The site on this AbrB/MazE/SpoVT family DNA-binding domain-containing protein from Hyphomicrobiales poses a problem of mixed chemistry. Along a mostly helical surface, glutamates lie among leucine, alanine and methionine side chains, so a binder has to cover nonpolar patches without leaving buried charges unpaired.

Target sequence: MMRIRSARPVLQAPSPRGFRTRAKFNIQVTDDLMICDCTLVEAPDGRVILYGPGREGNSLSVSPETRREIVEMALAAVEMKHAAAAI

Starting antibody Fv: VH: EVQLVQSGAEVKKPGESLKISCKGSGYNITRLWIGWVRQMPGKGLEWMGDIDLDNSKTTYSEKFKVQVTISADKSISTAYLQWSSLKASDTAMYYCARTFYNPLIKTRIFQFYWGQGTLVTVSS VL: DIVMTQTPLSLSVTPGQPASISCRSSQSLVDSYGKSYLHWYLQKPGQSPQLLIYKNSYQASGVPDRFSGSGSGTDFTLKISRVEAEDVGVYYCSQSLNDRGTFGQGTKVEIK

Predicted starting complex, target first:
Amino acid sequence: MMRIRSARPVLQAPSPRGFRTRAKFNIQVTDDLMICDCTLVEAPDGRVILYGPGREGNSLSVSPETRREIVEMALAAVEMKHAAAAI
Amino acid sequence: EVQLVQSGAEVKKPGESLKISCKGSGYNITRLWIGWVRQMPGKGLEWMGDIDLDNSKTTYSEKFKVQVTISADKSISTAYLQWSSLKASDTAMYYCARTFYNPLIKTRIFQFYWGQGTLVTVSS
Amino acid sequence: DIVMTQTPLSLSVTPGQPASISCRSSQSLVDSYGKSYLHWYLQKPGQSPQLLIYKNSYQASGVPDRFSGSGSGTDFTLKISRVEAEDVGVYYCSQSLNDRGTFGQGTKVEIK
């Protein structure tokens, strides 16, 4: 089962165009395969964009259903970590 | 930690009004949705309703729709649960809980953080 | 409202042994993408509830791997592979398929 690893919030102001980096994390795809250095970015309209490692744009390609699952799990992990870490 | 701190225990008589509060603190990357859950003495959990603090949109359990009012003050990150006329059967523990909001499907799903509870005792 | 029914209502377990709790819903909790909107909570004695498993498959932050969810449709199971003393409390399933969530009646887990 795919899992999110090392999820952490990014505490920075939105860019001048209104994009905000919300989280960085790794994706444990299988026991033998991890995709490192993934990022969630919130667009000005509230959409959440998944970026893979490295250069801009297209280092990660997943089906729409897999993208939805990754984004949900990463957001949930960060939200729960905020609740625990704020102590 | 994102904390939910509820107002203190209340001892009331039937017919009195009551407003209890749930204040959120800390920060988060999604918007604040607060649900209210009742637990009668020795009984299980009952979802009463919730509120989106961003726009005050409320949803009620049909059972509780006419019995309580849920409201919020966004400026102080606080949700409220309110009775206009308490009954002895309102004696219970009341929890607030922060509900995970998924912006991709624009709805809330599960309660991932719970307040400490407010005990309300209504007796003659 | 979707009715959630838990069995058993009470369970005594020897430390180190497995435990299973069943949750049955009055209608399917599976969405069009095959995901189940069934969650598990634990309320330890004297404490507020805490999330254990969300959407049947995902562990909440800080929850030990010994807790797992299984099942689909209307029949769901929470499994504890090796019960520890800290696992004592009342376990609740809940659904959030629609805007009006509901809880099961709870299963009390005790140590023998």

All structures and binding effects here are computed rather than measured, and may be mistaken. Binder residues are marked HC (heavy chain) or LC (light chain), and unmarked residues belong to the target. Numbering is sequential along each chain.

At the start, HC Arg98, LC Lys35 and LC Lys55 form salt bridges with Glu79, Glu69 and Glu72, respectively, while CDR-H3 lies along the target from Arg68 to Ala83. Each round modifies the best design so far, called the parent sequence.

## Round 1

HC Phe100→Tyr with LC Tyr33→Pro is computed to be strongly negative for binding relative to the parent sequence. In the parent, HC Phe100 in CDR-H3 rests against Leu75, Ala76 and Glu79, and LC Tyr33 in CDR-L1 against Glu65 and Arg68. The variant cannot be placed reliably, so a buried hydroxyl or a proline-distorted loop is only a possible cause.

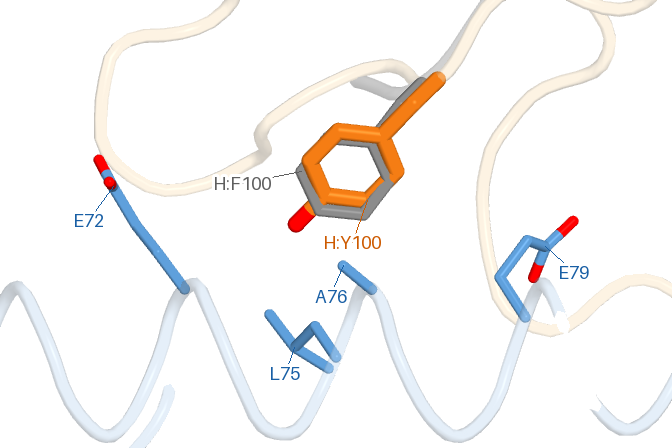
HC Phe100→Tyr beside Glu72, Leu75, Ala76 and Glu79, with the old side chain gray, the new one orange and target residues blue. Only one of the repeated predictions is pictured each time, with dashes for its possible hydrogen bonds; some don't hold up in repeat predictions, and the text doesn't count them.

## Round 2

With HC Asn102→Leu and LC Tyr33→Phe, the binder is expected to bind less avidly than the parent sequence. Leucine cannot reproduce the hydrogen bond from HC Asn102 to Glu72, and phenylalanine removes a hydroxyl from the ring beside Glu65 and Arg68. Either loss of polarity could matter, but the variant's binding geometry is uncertain.

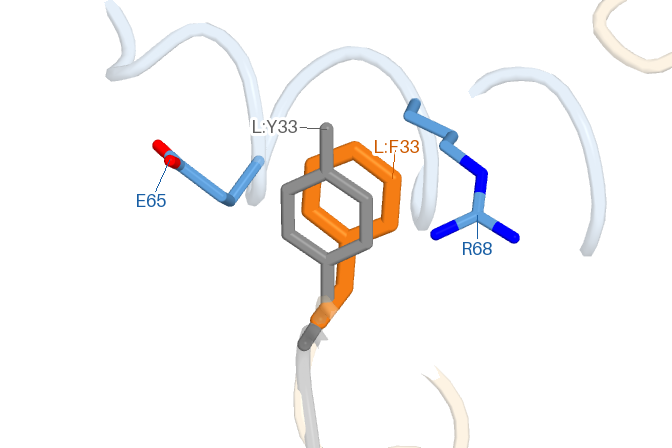
LC Tyr33→Phe beside Glu65 and Arg68.

## Round 3

For HC Asn28→Asp, HC Ile105→Val and LC Tyr54→Ile, the predicted verdict is a loss. In the parent, HC Asn28 has no stable target partner, HC Ile105 grazes Arg68, and framework residue LC Tyr54 lies against Met80. Removing that ring may uncover the methionine, although no dependable model of the complex supports this.

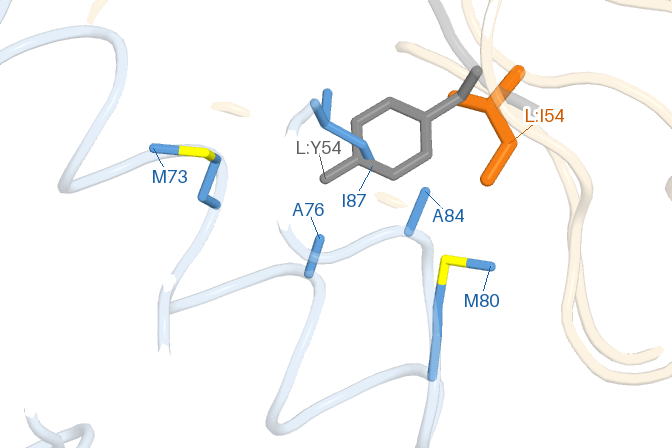
LC Tyr54→Ile with Met73, Ala76, Met80, Ala84 and Ile87.

## Round 4

As a result of HC Tyr27→His, LC Tyr58→Val and LC Ser61→Arg, much predicted affinity is lost. The parent's HC Tyr27 touches Leu11. In CDR-L2, LC Tyr58 hydrogen-bonds to Glu69 and covers Met73, while LC Ser61 meets Met80. The variant has no trustworthy placement, leaving the cause unresolved.

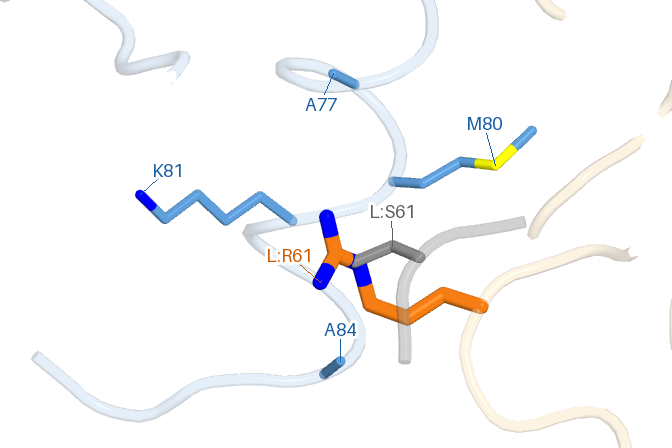
LC Ser61→Arg with Ala77, Met80, Lys81 and Ala84.

## Round 5

If HC Tyr113→Val, LC Tyr58→Leu and LC Ser61→Tyr were made, binding would be expected to improve. LC Tyr61 extends the serine's Met80 contact to Lys81 and Ala84. LC Leu58 keeps Met73 but gives up Glu69, and HC Val113 only brushes Ala83, against which the tyrosine sat. Elsewhere, HC Asn102 settles against Glu72 and LC Ala60 leaves Met80.

The new ring's broader coverage plausibly outweighs the losses, though its effect is not isolated. All three substitutions carry forward.

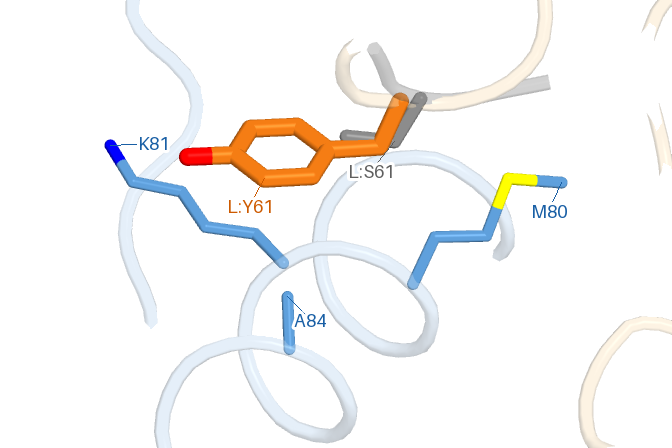
LC Ser61→Tyr beside Met80, Lys81 and Ala84.

## Round 6

HC Asn28→Ser with LC Leu58→Asn is computed to be positive for binding. HC Ser28 in CDR-H1 hydrogen-bonds to Glu79, where the asparagine had no lasting contact, while LC Asn58 largely withdraws from Met73. LC Asp65 also gains a salt bridge to Arg3, and HC Leu104 reaches Val48. A short hydroxyl donor suits a carboxylate, but the benefit could also arise from these other adjustments. Both substitutions enter the parent sequence.

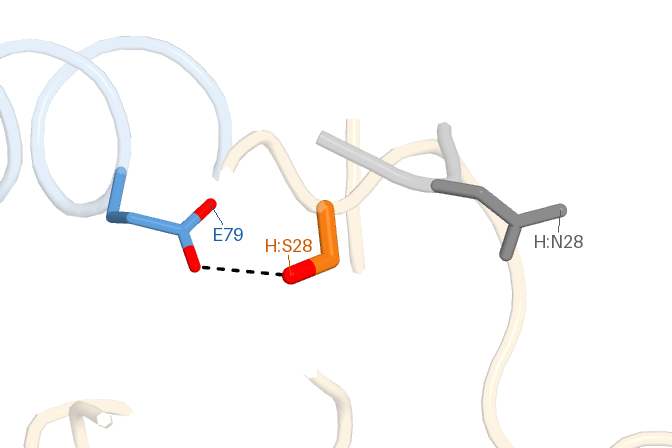
HC Asn28→Ser beside Glu79, with the previous binder superimposed on the new pose.

## Round 7

With HC Ser28→Arg, LC Asn58→Met and LC Tyr61→Ile, the binder is predicted to bind far less avidly than the parent sequence. Despite its complementary charge, HC Arg28 only skims Glu79 and Arg22, and the serine's hydrogen bond disappears. LC Ile61 retains Met80 alone, and the Arg3 salt bridge opens. Contacts from LC Met58 to Met1 and Met73, and a backbone hydrogen bond between HC Thr30 and Glu79, apparently do not compensate.

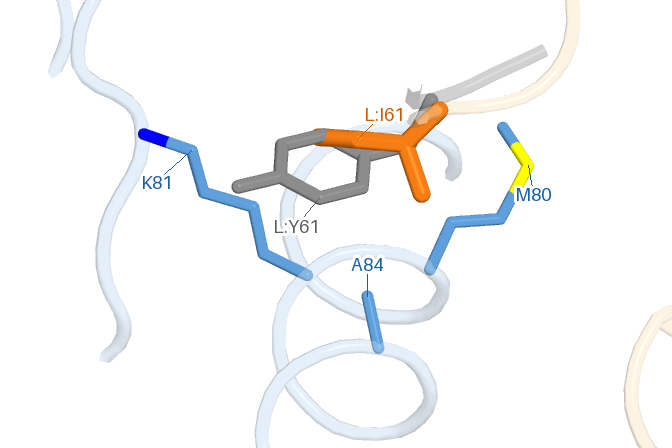
LC Tyr61→Ile beside Met80, Lys81 and Ala84.

## Round 8

For HC Ile29→Arg, HC Phe100→Arg and LC Lys55→His, the computed verdict is a large loss. In the parent, HC Ile29 nestles against Leu75 and Val78 and makes backbone hydrogen bonds to Arg22 and Glu79. HC Phe100 covers the adjoining helical surface, and LC Lys55 pairs with Glu72. No reliable pose emerges, but putting charges into nonpolar contacts while weakening a salt bridge would plausibly be costly.

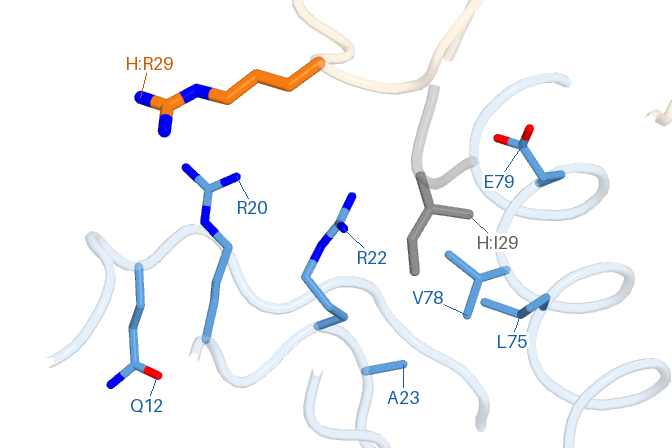
HC Ile29→Arg, superimposed on the earlier design's pose, near Arg22, Leu75, Val78 and Glu79.

## Round 9

As a result of HC Phe100→Tyr and LC Tyr33→Phe, predicted affinity is lost. LC Phe33 preserves the Arg68 contact. HC Tyr100 keeps Leu75, Ala76 and Glu79 and adds a hydrogen bond to the Ala76 backbone, but both it and HC Asn102 lose Glu72. HC Leu104 shifts from Arg68 to Glu72. Accommodating the hydroxyl may therefore disturb the neighboring CDR-H3 interactions.

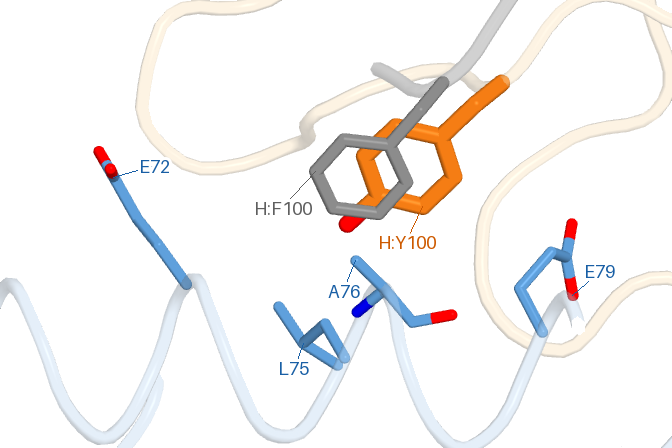
HC Phe100→Tyr with Glu72, Leu75, Ala76 and Glu79.

## Round 10

If HC Ile105→Thr and HC Val113→Tyr were made, binding would be predicted to improve. The restored HC Tyr113 lies against Ala83, which valine scarcely reaches. HC Thr105 drops the isoleucine's marginal contacts with Arg68 and Glu72, and HC Phe110 leaves Met80. Better coverage of the alanine or a more polar residue at the interface edge could explain the gain. Both substitutions are retained.

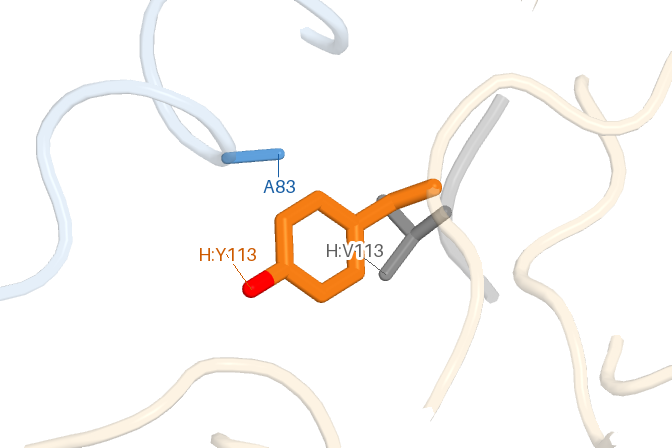
HC Val113→Tyr beside Ala83.

## Round 11

HC Ser28→Thr, HC Phe112→Tyr and LC Tyr61→Ser are together computed to be negative for binding. HC Thr28 keeps the Glu79 hydrogen bond, and HC Tyr112 still covers Glu79, Met80 and Ala83. LC Ser61, however, no longer reaches Lys81 or Ala84. This is the most visible cost, and new HC Tyr27 contacts with Pro9, Leu11 and Arg22 do not appear to offset it.

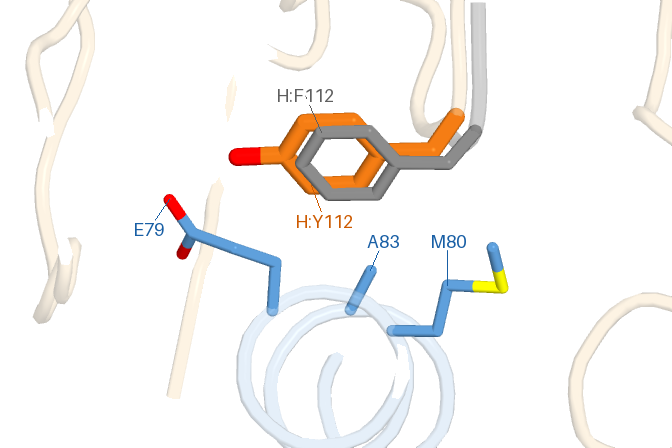
HC Phe112→Tyr beside Glu79, Met80 and Ala83.

## Round 12

With HC Ile29→Phe, HC Thr30→Ile and LC Asn58→Phe, the binder is expected to bind much less avidly than the parent sequence. HC Phe29 reaches Leu40 and Glu42 but loses the packing against Val78 and Glu79 and the backbone hydrogen bond to Arg22. HC Ile30 adds Glu79 to its Leu75 contact as HC Phe100 loses that glutamate, and LC Phe58 covers Glu69 and Met73. The added bulk may unseat CDR-H1 even as it creates contacts.

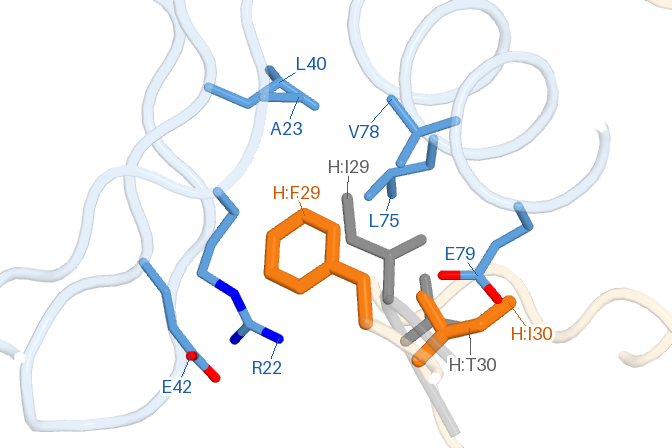
HC Ile29→Phe and HC Thr30→Ile near Arg22, Leu40, Glu42, Leu75, Val78 and Glu79.

## Round 13

For HC Tyr27→Leu and HC Arg31→Ser, the predicted verdict is a loss. HC Tyr27 rests on His82 in this parent, whereas leucine finds no consistent partner. HC position 31 only grazes Glu79 with either residue, though serine removes a potentially helpful positive charge. Either change may outweigh the contacts gained elsewhere with Met80, Ala86 and Ile87.

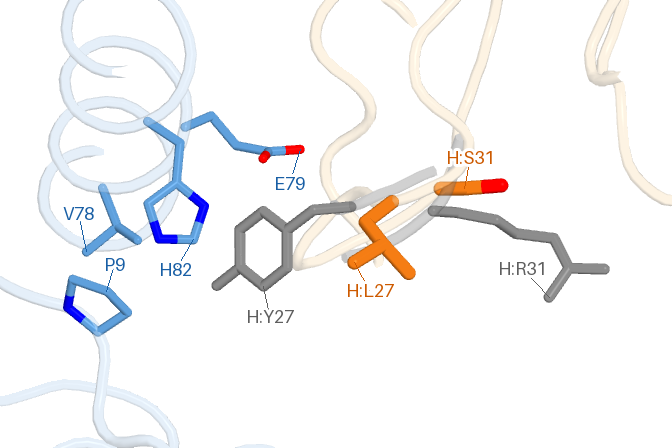
HC Tyr27→Leu and HC Arg31→Ser with Pro9, Val78, Glu79 and His82.

## Round 14

As a result of HC Phe112→Trp and HC Tyr113→Phe, modelled affinity falls. HC Trp112 holds Glu79 and Met80 but loses Ala83, which HC Phe113 still touches. HC Phe100 parts from Glu72, while HC Tyr27 and HC Phe110 gain contacts. The larger indole may fit less well, but these mixed changes offer no clear explanation.

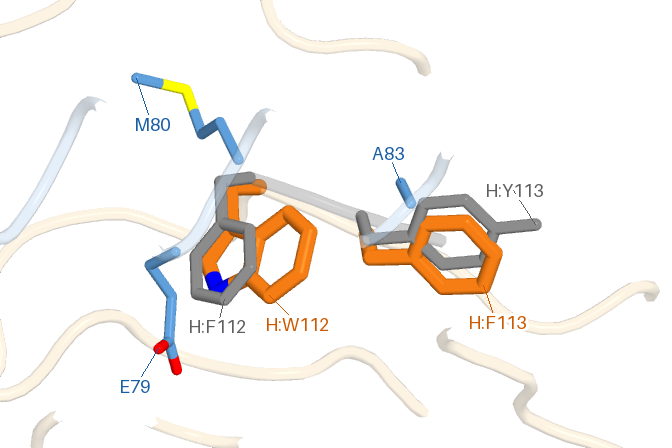
HC Phe112→Trp and HC Tyr113→Phe beside Glu79, Met80 and Ala83.

## Round 15

If HC Ser28→Thr and LC Tyr61→Ser were made, binding would be expected to suffer. LC Ser61 again keeps only Met80, and this time HC Thr28 loses the Glu79 hydrogen bond, although HC Thr30 gains a backbone bond to that residue. The pair thus produces a loss without the HC Phe112→Tyr of round 11. Lys81 and Ala84 lose their partner in both rounds, which suggests that the missing ring matters.

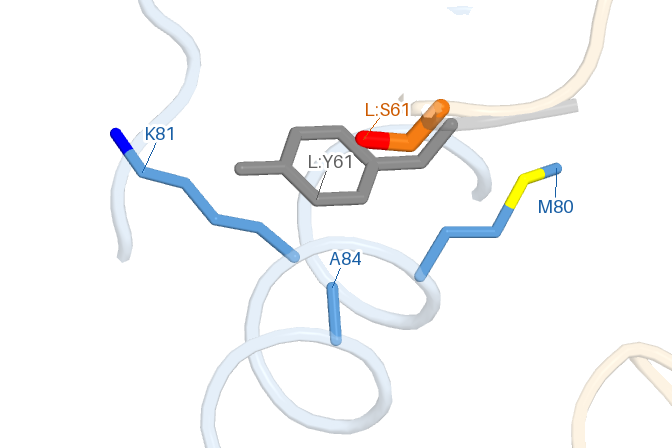
LC Tyr61→Ser beside Met80, Lys81 and Ala84.

## What the predictions favor

The best design overall comes from round 10 and is predicted to bind far better than the start. It differs by HC Asn28→Ser, HC Ile105→Thr, LC Tyr58→Asn and LC Ser61→Tyr, and its interface is modelled with confidence.

Final sequence: VH: EVQLVQSGAEVKKPGESLKISCKGSGYSITRLWIGWVRQMPGKGLEWMGDIDLDNSKTTYSEKFKVQVTISADKSISTAYLQWSSLKASDTAMYYCARTFYNPLTKTRIFQFYWGQGTLVTVSS VL: DIVMTQTPLSLSVTPGQPASISCRSSQSLVDSYGKSYLHWYLQKPGQSPQLLIYKNSNQAYGVPDRFSGSGSGTDFTLKISRVEAEDVGVYYCSQSLNDRGTFGQGTKVEIK

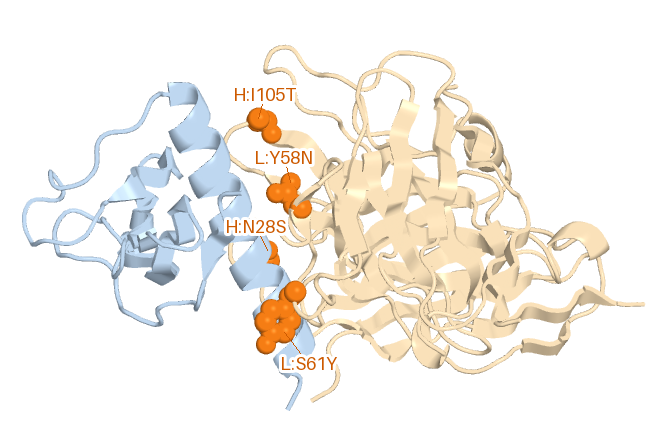
The final complex, with the target pale blue, the binder pale orange and side chains that differ from the start as orange spheres.

Because substitutions come in groups, individual preferences remain inferences. The predictions favor polar partners for the target's charges: HC Ser28 and HC Arg98 at Glu79, HC Asn102 and LC Lys55 at Glu72, LC Lys35 at Glu69, and LC Asp65 at Arg3.

Between these, they favor fitted nonpolar side chains, with HC Ile29, HC Phe100 and HC Pro103 around Leu75 and HC Leu104 on Val71. The stretch from Met80 to Ala84 is best covered by aromatic rings, supplied by HC Tyr27, HC Phe112, HC Tyr113, LC Tyr54 and LC Tyr61, while LC Tyr33 meets Arg68. Small polar residues suffice at HC 105 and LC 58.

The predictions disfavor combinations that put arginine at HC 28, add charge or bulk at HC 29 or HC 100, enlarge HC 112, replace LC Tyr33 or shrink LC Tyr61. An added contact or hydrogen bond does not by itself signal stronger predicted binding, particularly when it displaces an existing one.